Scientist: The target is the flagellar secretion chaperone FliS from Piscirickettsiaceae: MNMALKKQFAQAYSNTFVETAVSEASPHKLIQMLYDGALKNMNLAKVFLEQKNFEKKSAHINKALSILGSLRDGVDVDKGGNVGSNLLEIYDYCYRTLFAASAQNDIAKVDEVIDLIKSISDAWQQMPDNIKRASKEQLDRIGG

The starting minibinder, our first template, is: SEEYIEKIRGFISQLRKMIKELKKETKKAKKEGSPEAEELEALIRFLQAMINILQRMLERLEQ

Computed backbone of the complex, before any changes:
Amino acid sequence: MNMALKKQFAQAYSNTFVETAVSEASPHKLIQMLYDGALKNMNLAKVFLEQKNFEKKSAHINKALSILGSLRDGVDVDKGGNVGSNLLEIYDYCYRTLFAASAQNDIAKVDEVIDLIKSISDAWQQMPDNIKRASKEQLDRIGG
Amino acid sequence: SEEYIEKIRGFISQLRKMIKELKKETKKAKKEGSPEAEELEALIRFLQAMINILQRMLERLEQ
Repeated sequence: MNMALKKQFAQAYSNTFVETAVSEASPHKLIQMLYDGALKNMNLAKVFLEQKNFEKKSAHINKALSILGSLRDGVDVDKGGNVGSNLLEIYDYCYRTLFAASAQNDIAKVDEVIDLIKSISDAWQQMPDNIKRASKEQLDRIGG
Repeated sequence: SEEYIEKIRGFISQLRKMIKELKKETKKAKKEGSPEAEELEALIRFLQAMINILQRMLERLEQ
């Protein structure tokens, strides 16, 4: 049912909101900021990799990996059901692929992760606020 | 590995079934003039983005 799917989606993101110290942004805004931050850092990493500035490339990859890790760790698979399991796998794939790309200095693999994150970021940006409020309401009910 | 590839195929199948159900709900919501139709369409787009990512993963694993 659509309510069950809405609940699965909201629950899949609930842990990200609980574990962050940034409380002033809405849950939707927080997730969007994470996508935007990951994309920004991966694009900067590409620029520095092209310049063979491996120190600055690694710094920006590490920031992107930290953000992808936060997205991954924020997924509640037990409460998020099928949506949660799929999100976890997607974020984990992006994390592993970006890590390998940095180790191999492989711009094409960095581009692939950018494309994947951009795709889900664009879809997330179109999500209506009431789905995000359901996630917040569940957090409040748990006593968060 | 072949086990991992089958896991990803399973995820895609699950998401496709969810989208099929959401499309039925969207058609019903549009017929009723419910504002919920827009929410359902956004959720469908998100699930489709997940499928596209999983399909890209399969392409790499099967090369």

Colleague: All structures and changes in binding here are computed predictions, unconfirmed by measurement.

Scientist: Binder E39, on helix 2, forms a salt bridge with target K6, touches P128 and hydrogen-bonds to N130. With E39N, would the complex be more or less stable?

Colleague: About equally stable, by prediction. The shorter, neutral asparagine gives up those contacts and rests on target I131, so the salt bridge seems dispensable. The template keeps E39.

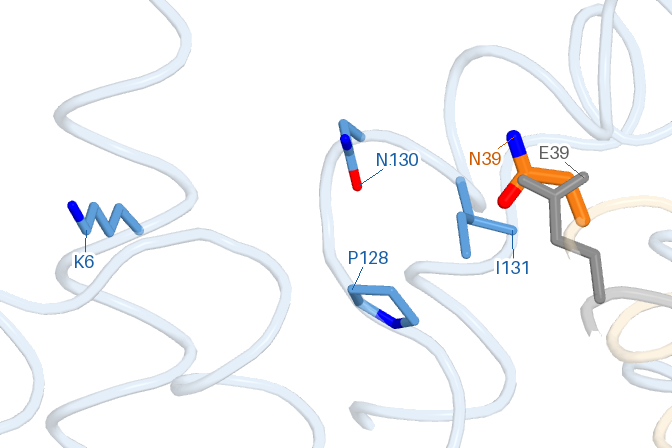
E39N beside target K6, P128, N130 and I131, with the old side chain gray, the new one orange and target residues blue. In every panel, a dashed line is a polar contact in that particular model; a bond that most other predictions lack is treated as absent in the text.

Scientist: On binder helix 1, Q14 grazes target N82 and N86, and L15 rests on N86. Does Q14M+L15M weaken or strengthen binding?

Colleague: It is predicted to weaken it, so neither mutation stays. Both methionines reach target N82, and M15 also touches N86. Greasy side chains may suit these polar amides poorly, though I can't separate the mutations.

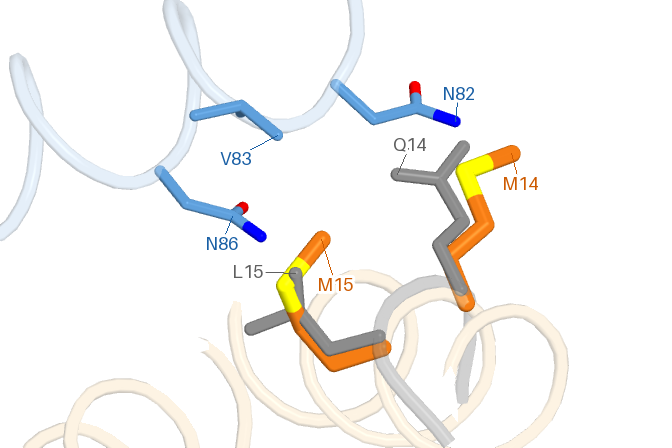
Q14M+L15M with target N82, V83 and N86.

Scientist: Binder F46, on helix 2, nestles among target F9, L87, I120, A123 and W124. Is binding impaired by F46E?

Colleague: Yes, severely in the prediction, which finds no reliable placement for the binder. Replacing the ring with a charge in that hydrophobic pocket probably costs both packing and hydration.

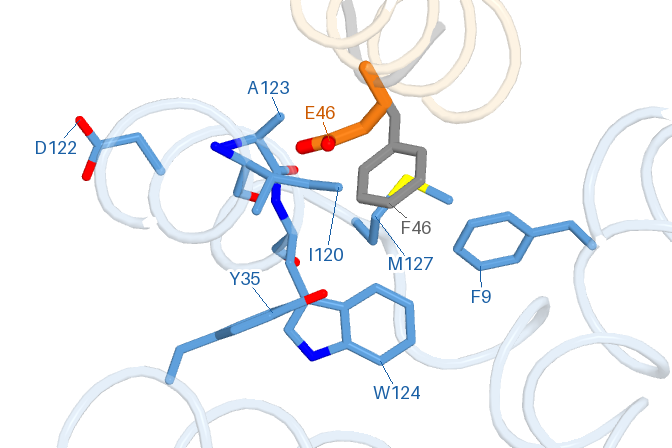
F46E overlaid on the template's pose, near target F9, I120, A123 and W124.

Scientist: Binder I5, on helix 1, has no consistent target contact, while R56, on helix 2, lies against target L116. Does I5K+R56K leave affinity intact?

Colleague: Yes, predicted affinity is intact. K5 makes no lasting contact either. K56 stays on target L116 and adds a salt bridge to D115, but binder R60 loses its hydrogen bond to target Y93, perhaps offsetting that. The template stands.

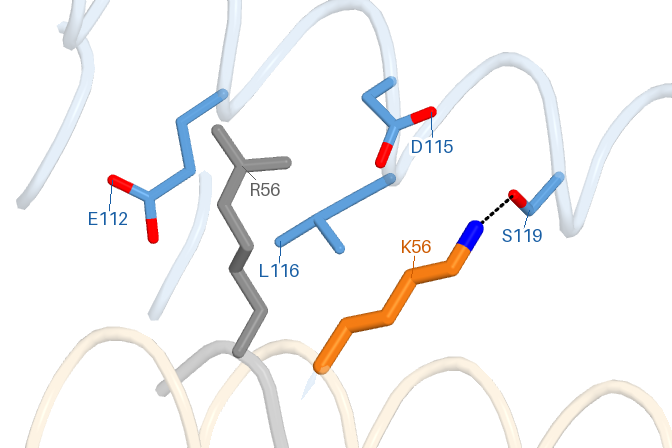
R56K with target E112, D115, L116 and S119.

Scientist: Binder M57, late in helix 2, leans on target Y93. Does M57L favor binding or disfavor it?

Colleague: It strongly disfavors predicted binding, leaving no dependable arrangement of the complex. Leucine's particular shape may fit poorly beside Y93, but the contacts don't explain so large a loss.

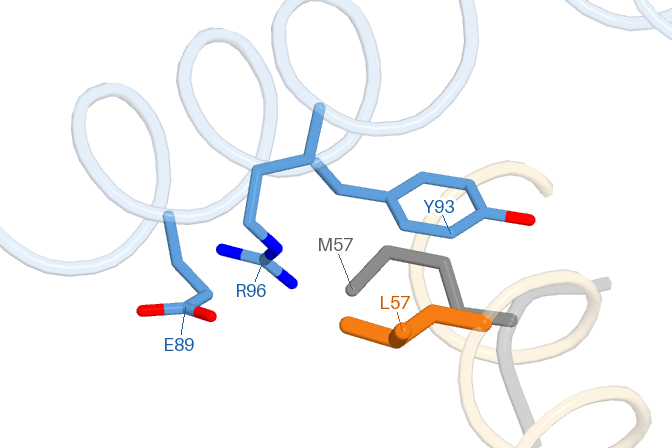
M57L near target E89, Y93 and R96.

Scientist: Binder I53, on helix 2, sits against target I90 and L116. Verdict on I53V?

Colleague: Predicted to be beneficial, and this mutant becomes the template. Valine keeps those partners and also reaches target I120. Being a carbon smaller, it may let the helix settle more snugly onto this hydrophobic patch.

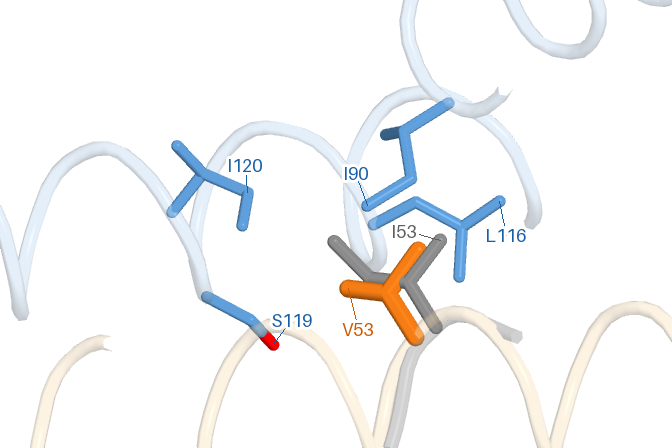
I53V with target I90, L116, S119 and I120.

Scientist: Binder I8, on helix 1, touches target E89. Would I8R make the complex more or less stable?

Colleague: Less stable, as modeled, so I8 stays. Arginine touches E89 and hydrogen-bonds to target N86, but binder K7 and F11 lose their contacts with E89, and binder Y4 its hydrogen bond to target R96. The long side chain seems to unsettle its neighbors.

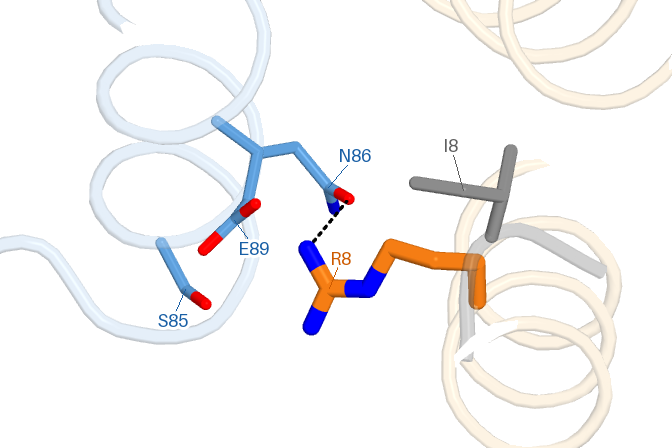
I8R with target S85, N86 and E89.

Scientist: Next door, binder K7 forms a salt bridge with target E89. Does K7H weaken or strengthen binding?

Colleague: The prediction is that it weakens it. Histidine has no persistent target contact, probably because it is shorter and mostly uncharged. The lysine remains.

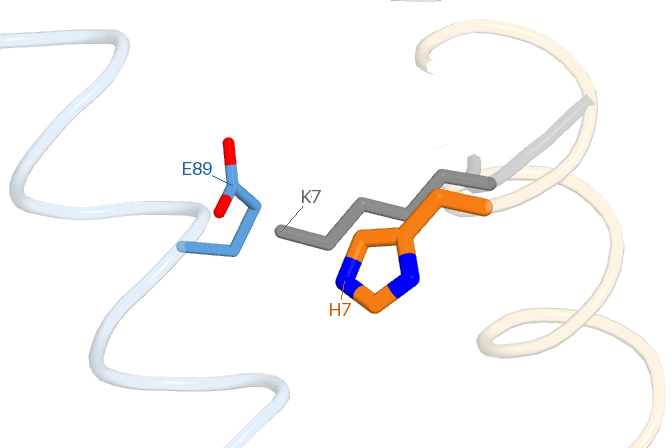
K7H with target E89.

Scientist: On binder helix 1, F11 covers target S85, N86 and E89, and M18 touches L5. Is binding impaired by F11L+M18F?

Colleague: Yes, predicted binding is greatly impaired. Both new residues keep the same partners, so the contacts don't explain it. Leucine may cover too little, or the rigid ring at 18 may crowd its site.

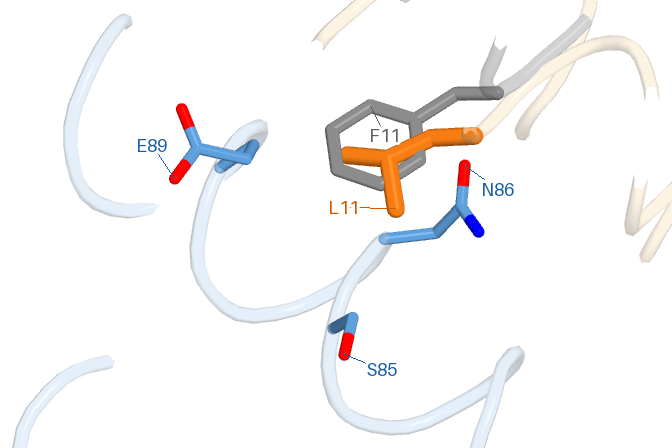
F11L with target S85, N86 and E89.

Scientist: K7I+L47F changes the binder lysine paired with target E89 and a helix 2 leucine touching target F9. Does it leave affinity intact?

Colleague: No, predicted affinity drops sharply, and no credible binding position emerges. Isoleucine can't form the salt bridge, and phenylalanine may be too bulky beside F9. Either or both could be responsible.

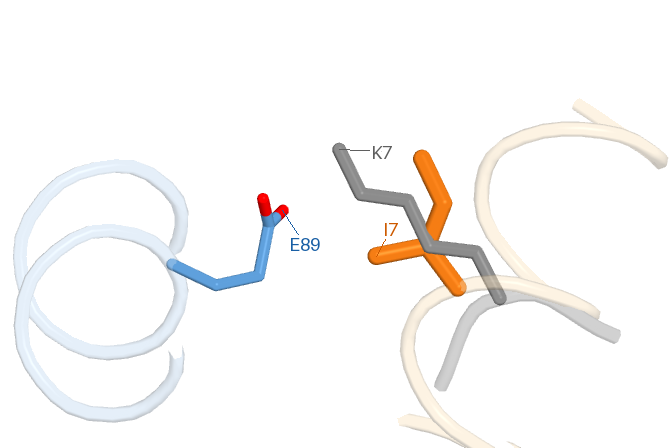
K7I overlaid on the template's pose, near target E89.

Scientist: Binder L43, on helix 2, contacts target F9, M127 and I131. Does L43Y favor binding or disfavor it?

Colleague: The prediction favors it, and Y43 joins the template. Tyrosine keeps F9 and M127 and trades I131 for target K6. Its ring probably fills this edge of the hydrophobic patch better, with a hydroxyl that tolerates exposure.

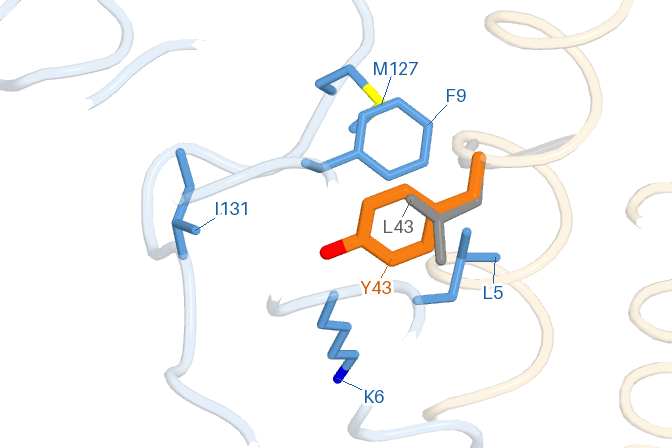
L43Y with target L5, K6, F9, M127 and I131.

Scientist: Binder E25, on helix 1, touches target N2 and hydrogen-bonds to its backbone. Binder F46 fills its pocket, now including target M127. Verdict on E25I+F46Q?

Colleague: Highly detrimental in the prediction, with no convincing complex. Isoleucine can't make that side-chain hydrogen bond, and glutamine puts a polar group in the pocket. Given F46E, I suspect the lost ring, though this mutant doesn't isolate it.

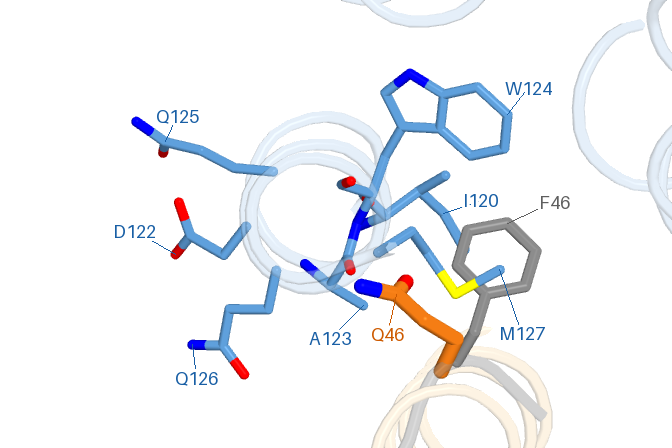
F46Q overlaid on the template's pose, near target I120, A123, W124 and M127.

Scientist: Binder M50, midway along helix 2, meets target N86, L87 and I90. With M50L, is the complex more or less stable?

Colleague: Its computed stability is about the same. Leucine keeps I90 and exchanges the others for target I120, so a similar hydrophobic side chain seems to serve. The template retains methionine.

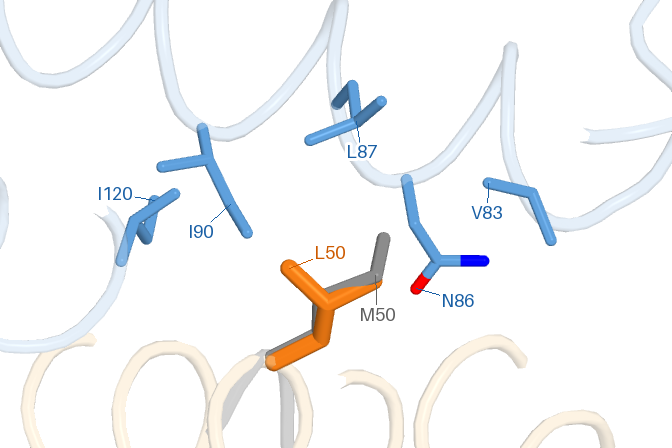
M50L with target V83, N86, L87, I90 and I120.

Scientist: Binder R56 lies on target L116. Binder R60, near the end of helix 2, salt-bridges target E112 but sits close to positively charged K109. Does R56K+R60K weaken or strengthen binding?

Colleague: It strengthens predicted binding, and both lysines enter the template. K56 keeps L116 and pairs with target D115. K60 still touches E112, without the salt bridge or the close approach to K109. Less repulsion plus the new pairing may explain it, though neither mutation is tested alone.

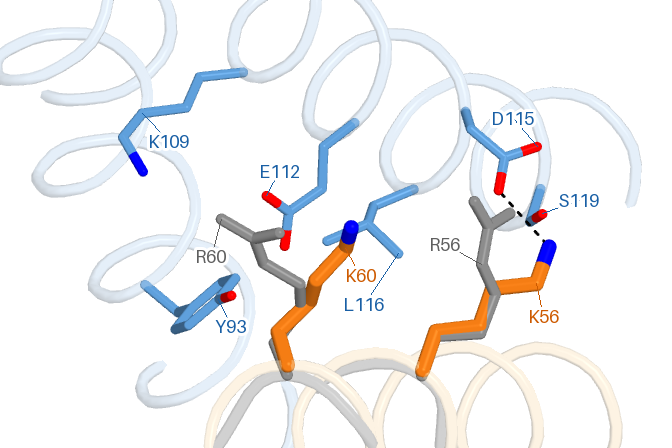
R56K+R60K with target K109, E112, D115 and L116.

Scientist: Binder Q14 rests on target N82, and binder M57 on target I90 and Y93. Is binding impaired by Q14V+M57I?

Colleague: Yes, the prediction shows it impaired, so the template holds. V14 still touches N82, while I57 keeps Y93 and swaps I90 for target L116. Valine may be a poorer neighbor for the amide, but this pair can't establish that.

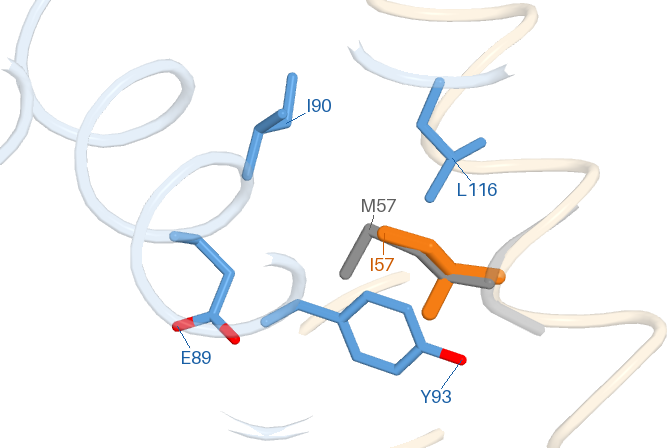
M57I, from Q14V+M57I, with target E89, I90, Y93 and L116.

Scientist: And M57I alone, replacing that methionine on target I90 and Y93? Does it leave affinity intact?

Colleague: Yes, computed affinity holds, and the template is unchanged. Isoleucine touches only Y93, yet is tolerated where leucine wasn't, suggesting that shape matters. The previous loss therefore seems to involve Q14V.

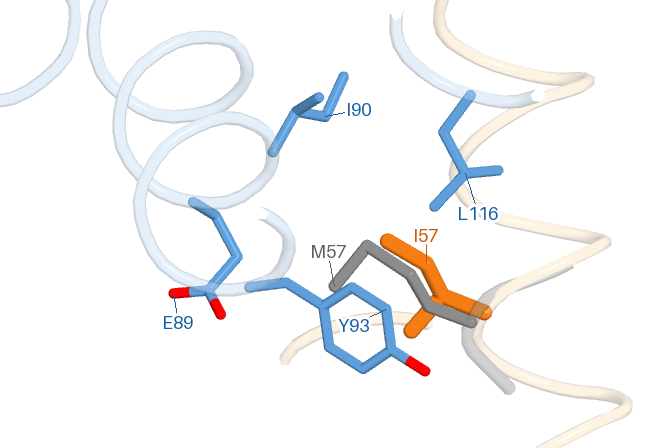
M57I alone with target E89, I90, Y93 and L116.

Scientist: Binder L54, on helix 2, also touches target I90, as M57 does. Does L54T+M57I favor binding or disfavor it?

Colleague: It favors predicted binding and becomes the template. T54 hydrogen-bonds to target N86, and I57 contacts I90, Y93 and L116, although binder K7 loses its salt bridge. Since M57I alone is neutral, threonine likely makes the difference, perhaps by giving N86 a polar partner while isoleucine covers I90.

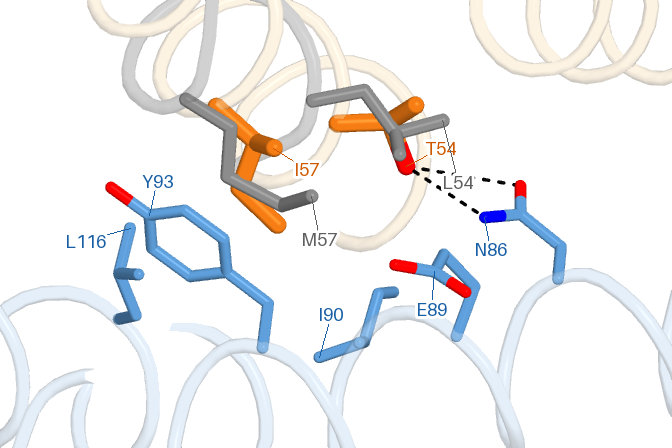
L54T+M57I with target N86, I90, Y93 and L116.

Scientist: Back on helix 1, binder F11 covers target S85, N86 and E89, and Q14 touches N82. Verdict on F11Q+Q14V?

Colleague: Predicted to be neutral, so neither is kept. Q11 hydrogen-bonds to N86, V14 stays on N82, and binder K7 regains its salt bridge to target E89. Those polar contacts may make up for the ring. Valine at 14 is apparently tolerable in this setting.

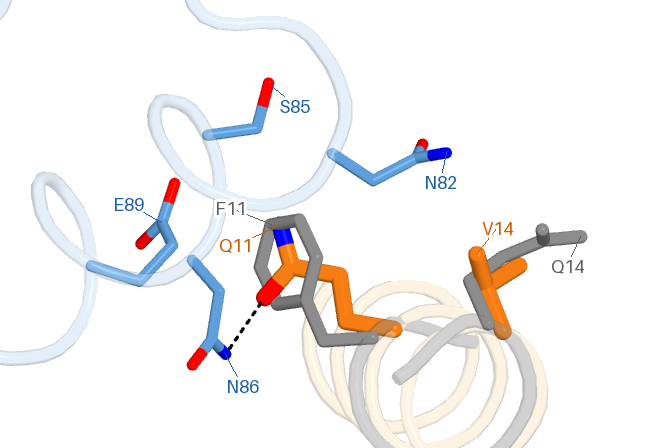
F11Q+Q14V with target N82, S85, N86 and E89.

Scientist: Which design is best overall?

Colleague: The one carrying L43Y+I53V+L54T+R56K+M57I+R60K, all on helix 2. It is predicted to bind far better than the start, with a confidently modeled interface. Its sequence is: SEEYIEKIRGFISQLRKMIKELKKETKKAKKEGSPEAEELEAYIRFLQAMINVTQKILEKLEQ

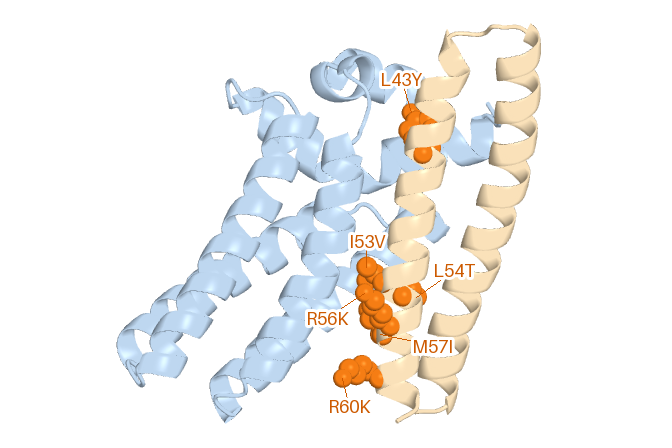
The final complex, with the target pale blue, the binder pale orange and side chains that differ from the start as orange spheres.

Scientist: So what does this target want from a binder?

Colleague: The predictions favor a closely fitted hydrophobic face on helix 2. Binder F46 fills the pocket of target F9, L87, I120, A123, W124 and M127, with Y43 alongside on F9. Methionine or leucine serves at 50, a compact valine at 53 against target I90, L116 and I120, and isoleucine or methionine at 57 against Y93.

Around that face, they favor a small polar threonine at binder 54 for target N86, and lysines at 56 and 60 beside target D115 and E112. On helix 1, they support keeping K7 and I8 near target E89, where binder Y4 also hydrogen-bonds. Position 39 seems more forgiving.

They argue against polar or charged residues at binder 46, leucine at 57, arginine at 8 and histidine at 7. Added bulk at 18 or 47 is suspect too, though it appears only in paired mutations.